Client: This site is a chemical patchwork. A greasy, aromatic strand surface lies beside polar loops, with both positive and negative charges close by. A binder has to bury oily side chains on one part without stranding a charge or losing the hydrogen bonds on another. The target is the 50S ribosomal protein L18 from Auxenochlorella protothecoides, a protein of the ribosome's large subunit, and the binder is a nanobody. Here are the two chains, numbered sequentially from the first residue shown, not by an antibody scheme.

Target, L18: MAGLQKVRPYQLQLFFSNKYAYAQIWKVSGDKHTVAAAASTIEKGLQEGLESTSDKGACARVAQTLAERAQAAGIDTVSWQRKPRQRFHGKVAALVTGLKEAGIKMM

Starting nanobody: EVQLVESGGGLVQAGGSLRLSCAASGSVSNIFAMGWYRQAPGKQRVVVASILSDGGTDYSNSVKGRFTISRDNAKNTVYLQMNSLKPEDTAVYYCWLLKESNEFYWGQGTQVTVSS

Structure prediction before any mutation:
């Protein structure tokens, strides 16, 4: 087995606050985690033209930007594990769907 | 390249207060934002509070009015004053930092336990 089961080195992490949506791709190497790509409506450059920085439209903007940054960093595949109480609808669905539509593979 | 060290966690009675600190070191120029998230046992991670370099703040609804985030730019340190603590505030609290280059960092976390 090459690479000691490094099947999923990139993990998608989603976070939401009242004002902002955050999406990050973590690179996991042993017990070390680093942020390999990130996008959030906390960034001034992602806020232009948005009615809200925390709704489904904001999540679509975050997804588009994160996909661009991930691809520029050579990341085409991420793992995302829905938490037991996290529903796949609304903001989460907009973000995940936006990443898939932009060409990021989800495993 | 950036290290974040949280402190101030512990055990406290409901209604009590704690102040968390997070000091950033290493390549700490051009910090755009710092903040906190928390993760309770068996639950997903959620953002608690954020503060921008210009002083703008944001809070989750569950802590608004009870928690105050503040920042000492000279020390590259962010604080979370947590008042009127409730058992549901029990979690590991993680500091985070976002540089203007969009590099994002996390701390190791500090445990906060609120007993009834």
């Amino acid at each position: 087995m090459a690479g000691l089961q490094k099947v999923r080195p990139y993990q998608l992490q989603l976070f939401f606050s009242n004002k902002y949506a955050y999406a990050q791709i973590w690179k996991v190497s042993g017990d070390k985690h680093t942020v390999a790509a990130a996008a959030s409506t906390i960034e001034k450059g992602l806020q232009e033209g948005l009615e809200s920085t925390s709704d489904k439209g904001a999540c679509a903007r975050v997804a588009q930007t994160l996909a661009e940054r991930a691809q520029a960093a050579g990341i085409d595949t991420v793992s995302w594990q829905r938490k037991p109480r996290q529903r796949f609808h609304g903001k989460v669905a907009a973000l995940v769907t936006g990443l898939k539509e932009a060409g990021i593979k989800m495993m | 390249e950036v290290q974040l060290v949280e402190s101030g966690g512990g055990l406290v009675q409901a209604g009590g207060s704690l102040r968390l600190s997070c000091a950033a070191s290493g390549s700490v120029s051009n910090i755009f934002a710092m903040g906190w998230y928390r993760q309770a046992p068996g639950k997903q991670r959620v953002v608690v509070a954020s503060i921008l370099s210009d002083g703008g703040t944001d809070y989750s609804n569950s802590v608004k009015g009870r928690f105050t985030i503040s920042r000492d730019n000279a020390k590259n340190t962010v604080y979370l004053q947590m008042n009127s603590l409730k058992p549901e505030d029990t979690a590991v609290y993680y500091c985070w930092l976002l540089k203007e280059s969009n590099e994002f960092y996390w701390g190791q976390g500090t445990q906060v336990t609120v007993s009834s």

Consultant: Everything we discuss, structures and outcomes alike, is computed; none of it has been measured. On the target, Phe15, Tyr22, Trp26 and Val35 supply greasy strand surface, and Ile42 adds more from a loop. Lys19, Glu43, Lys44 and Arg69 bring the charges. The starting nanobody has no reliable modelled pose, so its contacts can't be stated.

Client: The first design makes one mutation in CDR3, serine 101 to threonine. Does an extra methyl group matter there?

Consultant: What Ser101 touches at the outset is unknown. The mutation is predicted to weaken binding, so the starting nanobody remains the incumbent. Thr101 has no dependable pose either, and the contacts can't explain the result.

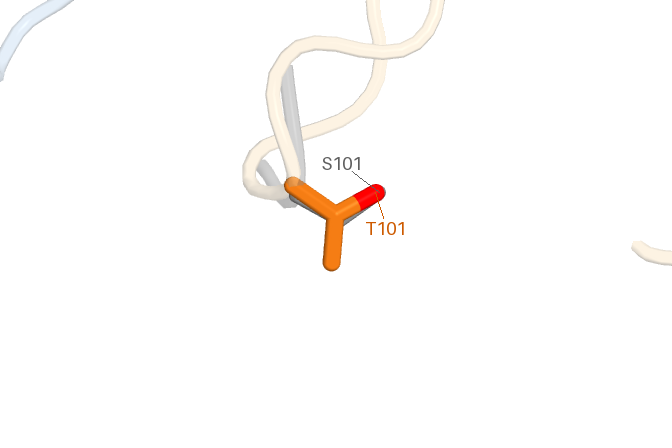
Serine 101 to threonine, old side chain gray and new one orange, with the old binder laid onto the new pose; target residues would be blue, but none is close enough to be drawn. Each close-up shows one of several predicted models, with close polar atoms joined by dashes; only those that persist from model to model count as bonds in the text.

Client: Next, two mutations together: phenylalanine 32 to glutamine in CDR1 and aspartate 58 to histidine in CDR2. One trades an aromatic ring for a polar chain, the other a negative charge for a ring.

Consultant: Again the old contacts are unresolved. Binding is predicted to weaken with this pair, and neither mutation is kept. The new side chains have no trustworthy placement, so the loss can't be assigned to one or the other.

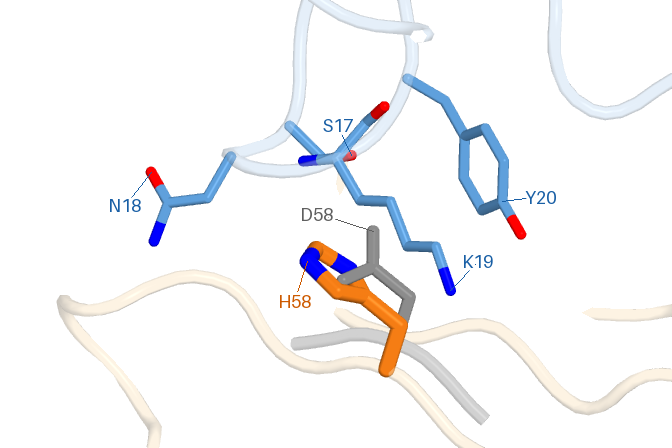
Aspartate 58 to histidine, beside the target's Ser17, Asn18, Lys19 and Tyr20.

Client: Position 32 comes up again, now phenylalanine 32 to leucine, along with glycine 56 to serine in CDR2. What happens when the ring becomes a smaller greasy chain?

Consultant: The old pair has no settled contacts to compare. This design is predicted to strengthen binding, and both mutations carry forward into a new incumbent. Leu32 now packs against the target's Ile42 and Glu43, while Ser56 makes no lasting contact with the target. Greasy Leu32 plausibly suits Ile42, but the two changes came together and the credit stays shared.

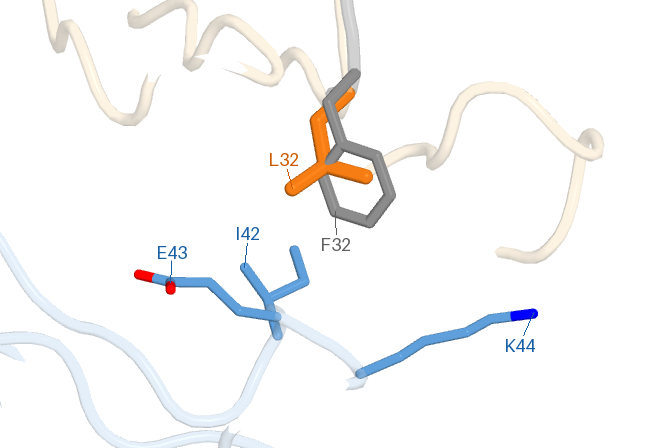
Phenylalanine 32 to leucine, near the target's Ile42, Glu43 and Lys44.

Client: Then tyrosine 59 to isoleucine, in CDR2. Tyr59 has a hydrogen bond to the target's Asn18. Is the ring needed for it?

Consultant: No, because that bond comes from the binder's backbone. The mutation is predicted to leave binding about where it was, and the incumbent keeps Tyr59. Ile59 makes the same backbone hydrogen bond to Asn18, which probably explains why the side chain matters so little.

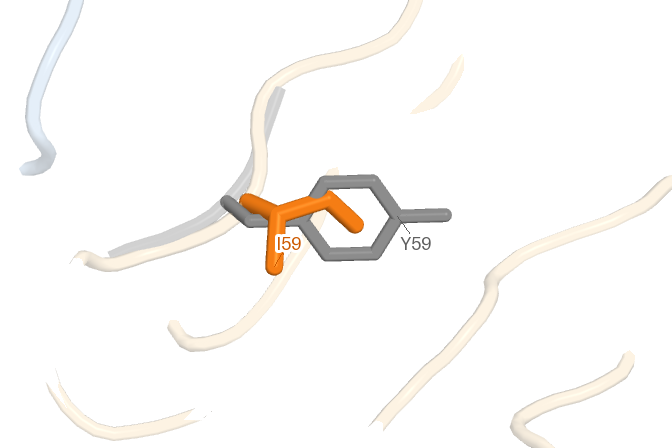
Tyrosine 59 to isoleucine, with no target residue close enough to be drawn.

Client: Now CDR3, with asparagine 102 to glycine. This removes the whole side chain.

Consultant: Asn102 only grazes the target's Ala38, Glu43 and Arg69. Taking its side chain away is predicted to strengthen binding, and Gly102 joins the incumbent. It grazes the same three residues, while the binder's Ala33 gains packing on Ile42. The contacts at position 102 itself don't explain the gain.

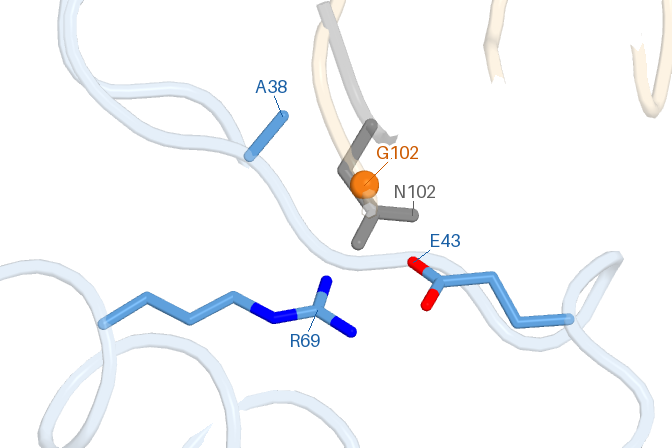
Asparagine 102 to glycine, near the target's Ala38, Glu43 and Arg69.

Client: Leucine 98 to isoleucine is a subtle one: same atoms, different branching, still in CDR3.

Consultant: Leu98 packs on the target's Ile42. With isoleucine, binding is predicted to strengthen, so Ile98 is kept. It packs on the target's Tyr22 instead. Two contacts disappear elsewhere, Arg45 on Trp26 and Trp96 on Ile42. A greasy side chain is still facing greasy surface, but why this shape does better isn't clear from the contacts.

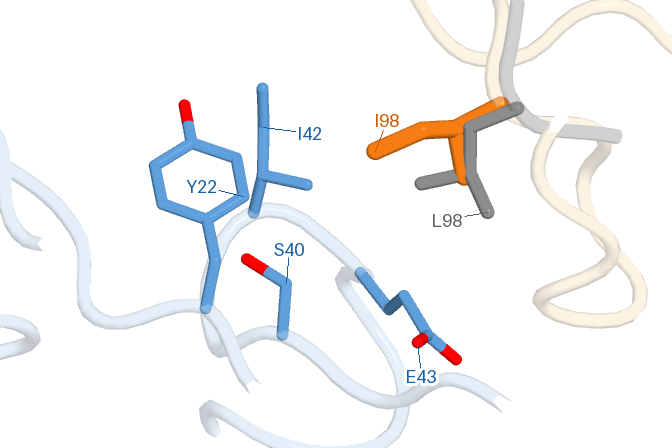
Leucine 98 to isoleucine, near the target's Tyr22, Ser40, Ile42 and Glu43.

Client: Back to CDR1, with leucine 32 to tyrosine. Leu32 sits on Ile42 and Glu43. Could a larger ring with a hydroxyl cover more?

Consultant: The prediction is a large weakening of binding, so Leu32 stays. Tyr32 packs on the target's Lys44 rather than on Ile42 and Glu43. Some contacts appear elsewhere, including the binder's Val47 on Phe15, but Tyr37 loses its hydrogen bond to Gln24, and Leu52 and Phe104 lose packing. The bulkier, more polar ring probably suits the Ile42 surface less well than leucine does.

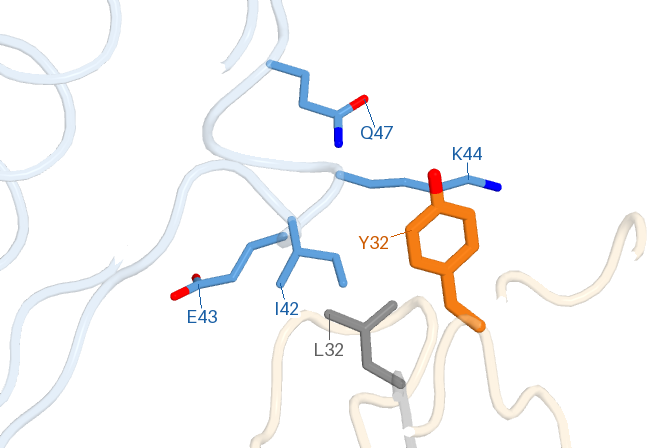
Leucine 32 to tyrosine, near the target's Ile42, Glu43, Lys44 and Gln47.

Client: The next design pairs alanine 33 to leucine in CDR1 with serine 101 to arginine in CDR3.

Consultant: Ala33 packs on the target's Ile42, and the backbone of Ser101 hydrogen-bonds to the target's Arg69. Together the mutations are predicted to weaken binding greatly, and neither is adopted. The model no longer offers a reliable pose. Arginine brings a positive charge towards Arg69, a likely source of repulsion, but the added bulk at 33 may be just as much to blame.

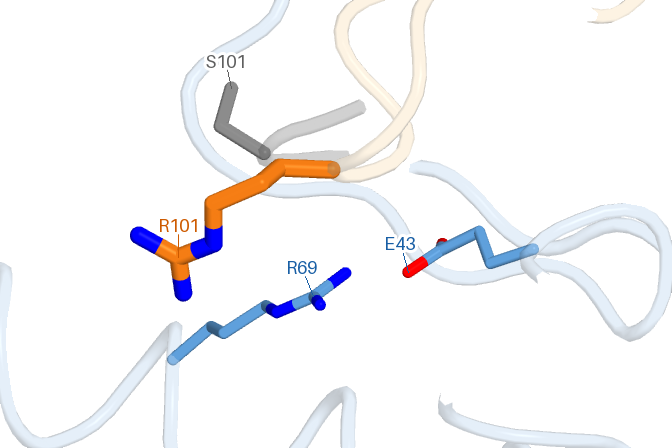
Serine 101 to arginine, near the target's Glu43 and Arg69.

Client: A gentler pair, then: alanine 33 to valine and glycine 102 to serine.

Consultant: Ala33 still rests on Ile42, and Gly102 grazes Ala38, Glu43 and Arg69. Far weaker binding is predicted, and the incumbent is unchanged. Val33 keeps its packing on Ile42 and Ser102 gains a hydrogen bond to Glu43, yet the whole pose shifts. Leu32 loses Glu43, Tyr37 loses its hydrogen bond to Gln24, and Val47 loses Tyr22. The local gain probably doesn't repay those losses, and which mutation causes the shift is unknown.

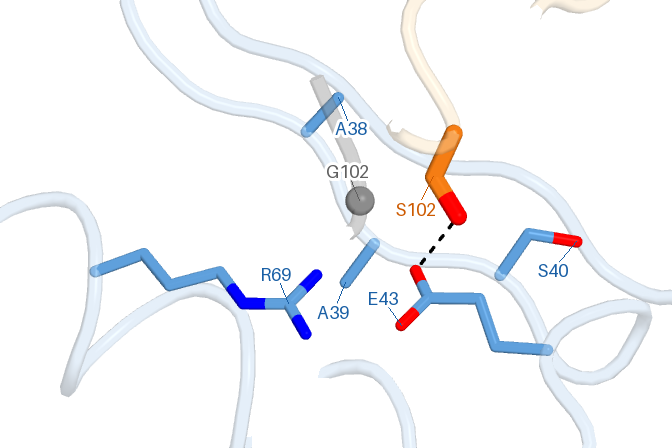
Glycine 102 to serine, near the target's Ala38, Ala39, Ser40, Glu43 and Arg69.

Client: What about two tyrosines at once, aspartate 58 to tyrosine and glycine 102 to tyrosine?

Consultant: Asp58 is busy. Its side chain hydrogen-bonds to the target's Ser17 and to the backbone of Lys19, and it also packs on Lys19. Gly102 has only its light touches. The double mutation is predicted to weaken binding severely, so both old residues remain. No dependable pose survives. Losing a negative charge beside Lys19 is a plausible cause, though Tyr102 can't be cleared.

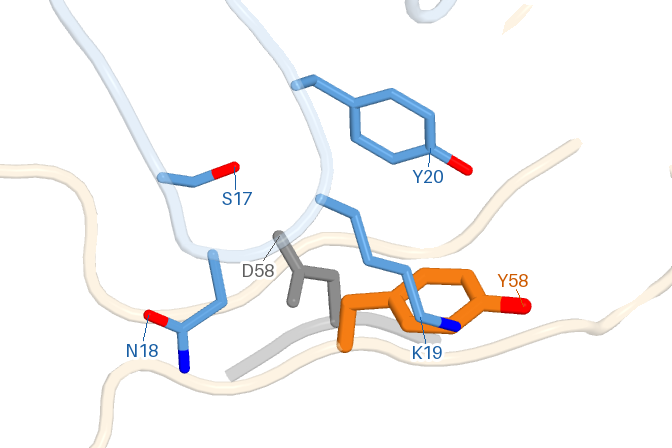
Aspartate 58 to tyrosine, with the variant laid onto the earlier design's pose, near the target's Ser17, Asn18, Lys19 and Tyr20.

Client: Glycine 102 to aspartate is tried alone. Gly102 lies near one positive residue, Arg69, and one negative residue, Glu43. Which wins?

Consultant: Binding is predicted to become much weaker, and Gly102 stays. Asp102 does form a salt bridge with Arg69, but it also sits close to Glu43, which carries the same charge. New contacts elsewhere, such as the binder's Gln44 hydrogen-bonding to Gln86, don't rescue it. Repulsion from Glu43 is the likely objection.

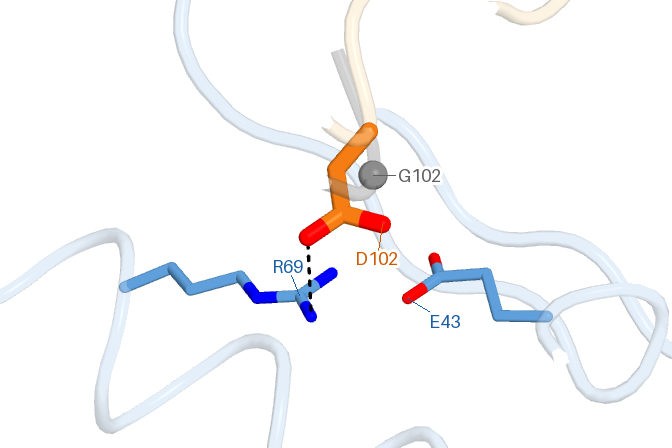
Glycine 102 to aspartate, near the target's Glu43 and Arg69.

Client: Phenylalanine 104 to valine, late in CDR3, gives up a ring that packs on the target's Gln24 and Val35.

Consultant: Here the prediction is much stronger binding, and Val104 enters the incumbent. It keeps Gln24 and Val35 and adds Ala38. The binder's Trp106 also gains packing on Phe15 and a hydrogen bond to Gln24, although Ala33, Tyr37 and Val47 each lose a contact. A compact greasy side chain probably fits better against small residues such as Val35 and Ala38.

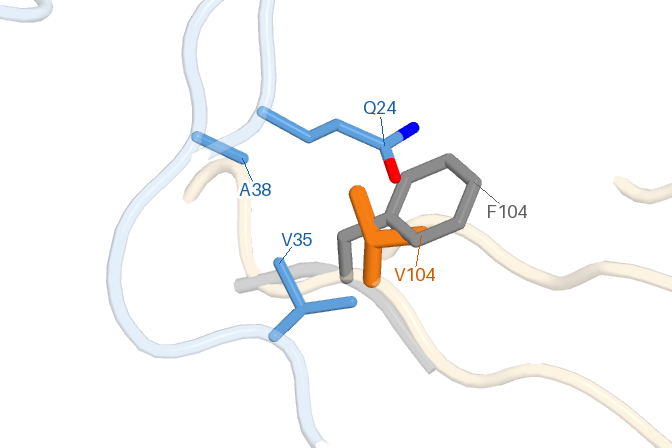
Phenylalanine 104 to valine, near the target's Gln24, Val35 and Ala38.

Client: Next is isoleucine 98 to lysine. In the current incumbent Ile98 packs on Ile42, with Glu43 nearby. Could a positive charge pair with it?

Consultant: It does pair, yet the mutation is predicted to weaken binding greatly, and Ile98 is retained. Lys98 forms a salt bridge with Glu43 and packs on Ile42 and Glu43, but it also lies near Arg69, another positive charge. Val104 loses Gln24, and Trp106 loses His33. Placing a charge at a greasy contact near Arg69 likely costs more than the salt bridge returns.

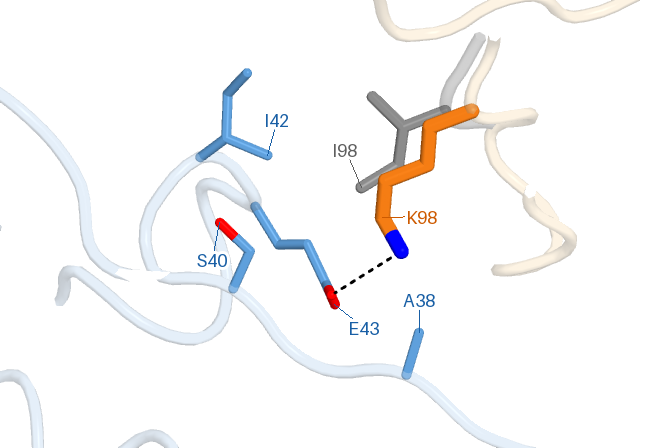
Isoleucine 98 to lysine, near the target's Ala38, Ser40, Ile42 and Glu43.

Client: Leucine 32 to histidine puts a smaller polar ring where leucine packs on Ile42 and Glu43.

Consultant: Much weaker binding is predicted here too, so Leu32 stays. The His32 side chain hydrogen-bonds to the backbone of Ile42 and packs on Lys44. Ala33 picks up Ile42, while Val104 loses Gln24. The new hydrogen bond probably fails to make up for leucine's greasy packing.

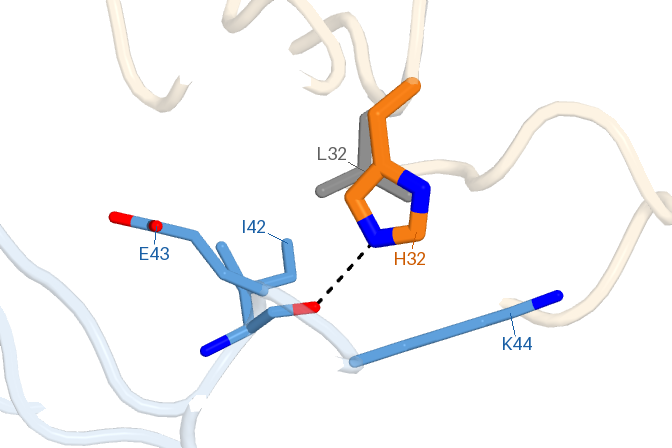
Leucine 32 to histidine, near the target's Ile42, Glu43 and Lys44.

Client: Leucine 32 to valine keeps the position greasy. It comes with serine 50 to arginine in CDR2, where Ser50 just brushes the target's Tyr22.

Consultant: The pair is predicted to weaken binding by a wide margin, and the incumbent stands. With no reliable pose, the contacts can't separate the two. Valine reaches less far than leucine, and arginine adds bulk and charge beside an aromatic residue; either could be responsible.

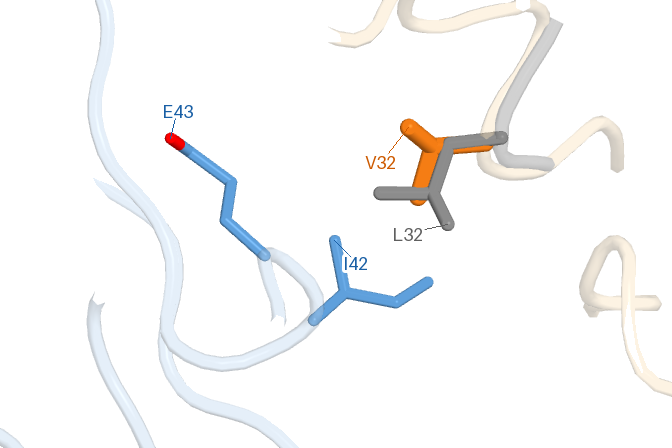
Leucine 32 to valine, with the variant laid onto the earlier design's pose, near the target's Ile42 and Glu43.

Client: Leucine 52 to phenylalanine, in CDR2, enlarges a side chain that packs on Ile42.

Consultant: A large loss of binding is predicted, and Leu52 is kept. The modelled pose is no longer trustworthy, so no new contacts can be named. The likeliest reading is that the ring is too big for this spot.

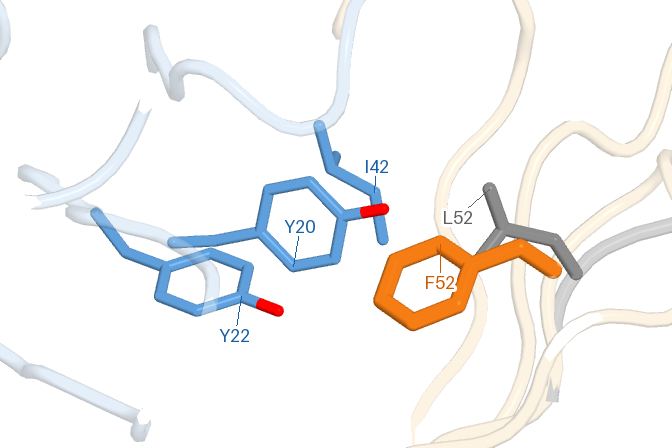
Leucine 52 to phenylalanine, with the variant laid onto the earlier design's pose, near the target's Tyr20, Tyr22 and Ile42.

Client: Now the same position goes the other way, leucine 52 to threonine, together with tryptophan 96 to serine in CDR3. Leu52 packs on Ile42 and Trp96 on Tyr22.

Consultant: This design is predicted to strengthen binding, and both mutations are carried forward. Thr52 still packs on Ile42, whereas Ser96 has no lasting target contact. Around them, Ala33 packs on Ile42, Arg45 packs on Phe15 and Ser56 hydrogen-bonds to Lys19; Trp106 loses His33. Less bulk may let these neighbors settle, but the two mutations can't be credited separately.

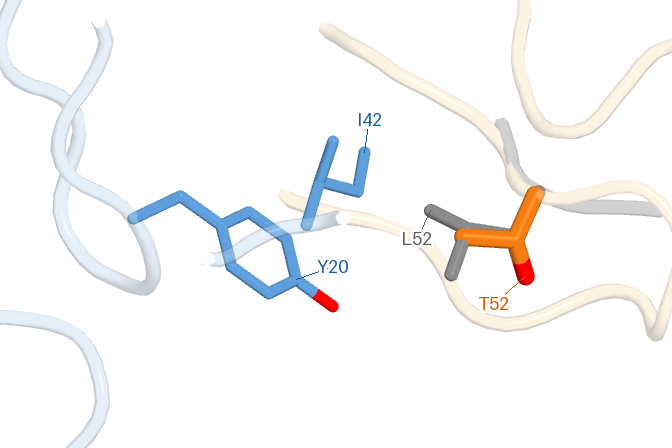
Leucine 52 to threonine, near the target's Tyr20 and Ile42.

Client: Tyrosine 59 to histidine is paired with serine 101 to asparagine. Tyr59 has its backbone bond to Asn18, and Ser101 skims Glu43 and Arg69.

Consultant: Binding is predicted to stay about the same, so the incumbent is left as it is. His59 keeps the backbone hydrogen bond, and Asn101 still skims Arg69 but not Glu43. Little contact changes, which fits the small effect.

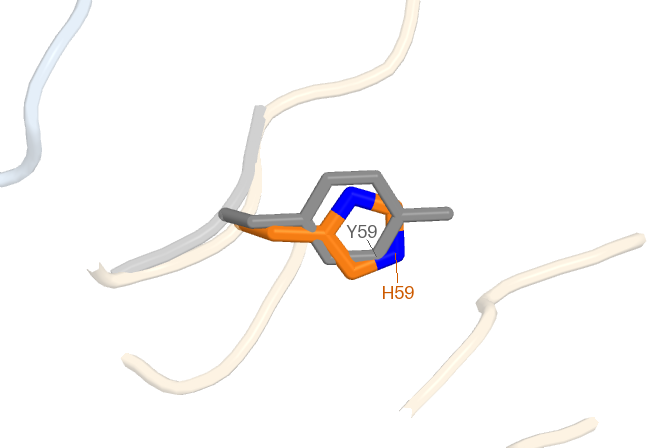
Tyrosine 59 to histidine, with no target residue close enough to be drawn.

Client: And tyrosine 59 to histidine with glycine 102 to valine? Gly102 still only grazes Ala38, Glu43 and Arg69.

Consultant: No real change in binding is predicted, and neither mutation is adopted. His59 keeps the bond to Asn18, and Val102 packs on Glu43 and Arg69. Against that, Leu32 loses Ile42, Asp58 loses Tyr20 and Val104 loses Gln24. Gains and losses may roughly cancel.

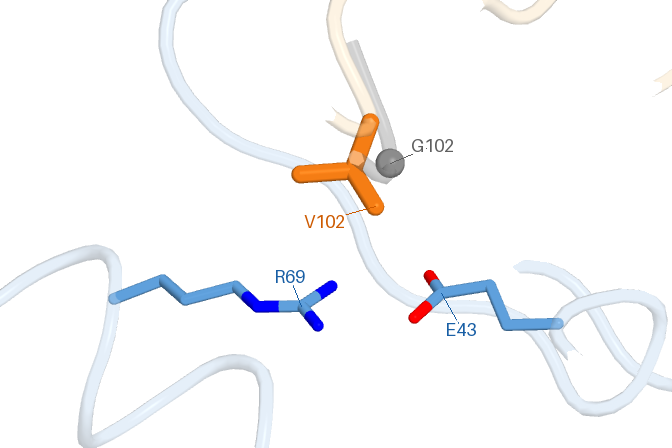
Glycine 102 to valine, near the target's Glu43 and Arg69.

Client: So which design finishes on top?

Consultant: The incumbent from the threonine 52 and serine 96 design. It also carries Leu32, Ser56, Ile98, Gly102 and Val104. It is predicted to bind far more strongly than the starting nanobody, and its modelled interface is confident.

Final nanobody: EVQLVESGGGLVQAGGSLRLSCAASGSVSNILAMGWYRQAPGKQRVVVASITSDGSTDYSNSVKGRFTISRDNAKNTVYLQMNSLKPEDTAVYYCSLIKESGEVYWGQGTQVTVSS

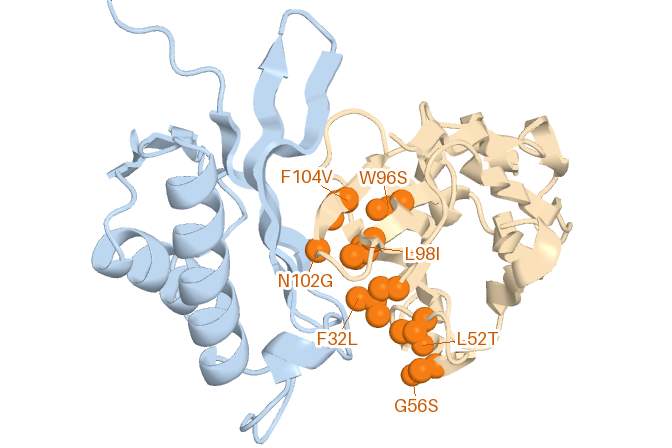
The whole final complex, target pale blue and binder pale orange, with the side chains that differ from the start shown as orange spheres.

Client: What does this target want from a binder?

Consultant: The predictions favor compact, greasy side chains around Ile42 and the strands. Leucine is the best choice tried at 32: tyrosine and histidine each do much worse alone, while glutamine and valine fail only in company. Position 98 favors isoleucine over leucine and rejects lysine. Position 104 prefers valine to phenylalanine, facing Gln24, Val35 and Ala38. At 52, phenylalanine is to be avoided; threonine works, though it arrives with serine 96. Alanine 33 is best left small, with the caution that both larger versions were tested in pairs.

The polar loop wants something different. Asp58 hydrogen-bonds to Ser17 and the Lys19 backbone, and its negative charge suits Lys19; both replacements do worse, each alongside another mutation. Asp54 forms a salt bridge with Lys44, and Ser56 hydrogen-bonds to Lys19. At 59 the backbone does the work, so the side chain is fairly free.

The framework contributes as well. Trp106 packs on Phe15, Gln24 and Trp26 and hydrogen-bonds to Gln24, while Tyr37 and Arg45 pack on Phe15.

Near Glu43 and Arg69, the predictions advise against adding charge. Aspartate at 102 and lysine at 98 each gain a salt bridge and still lose heavily. Glycine serves well at 102, and valine appears tolerated. A new salt bridge or hydrogen bond is not worth having here if it disturbs the greasy packing or brings like charges together.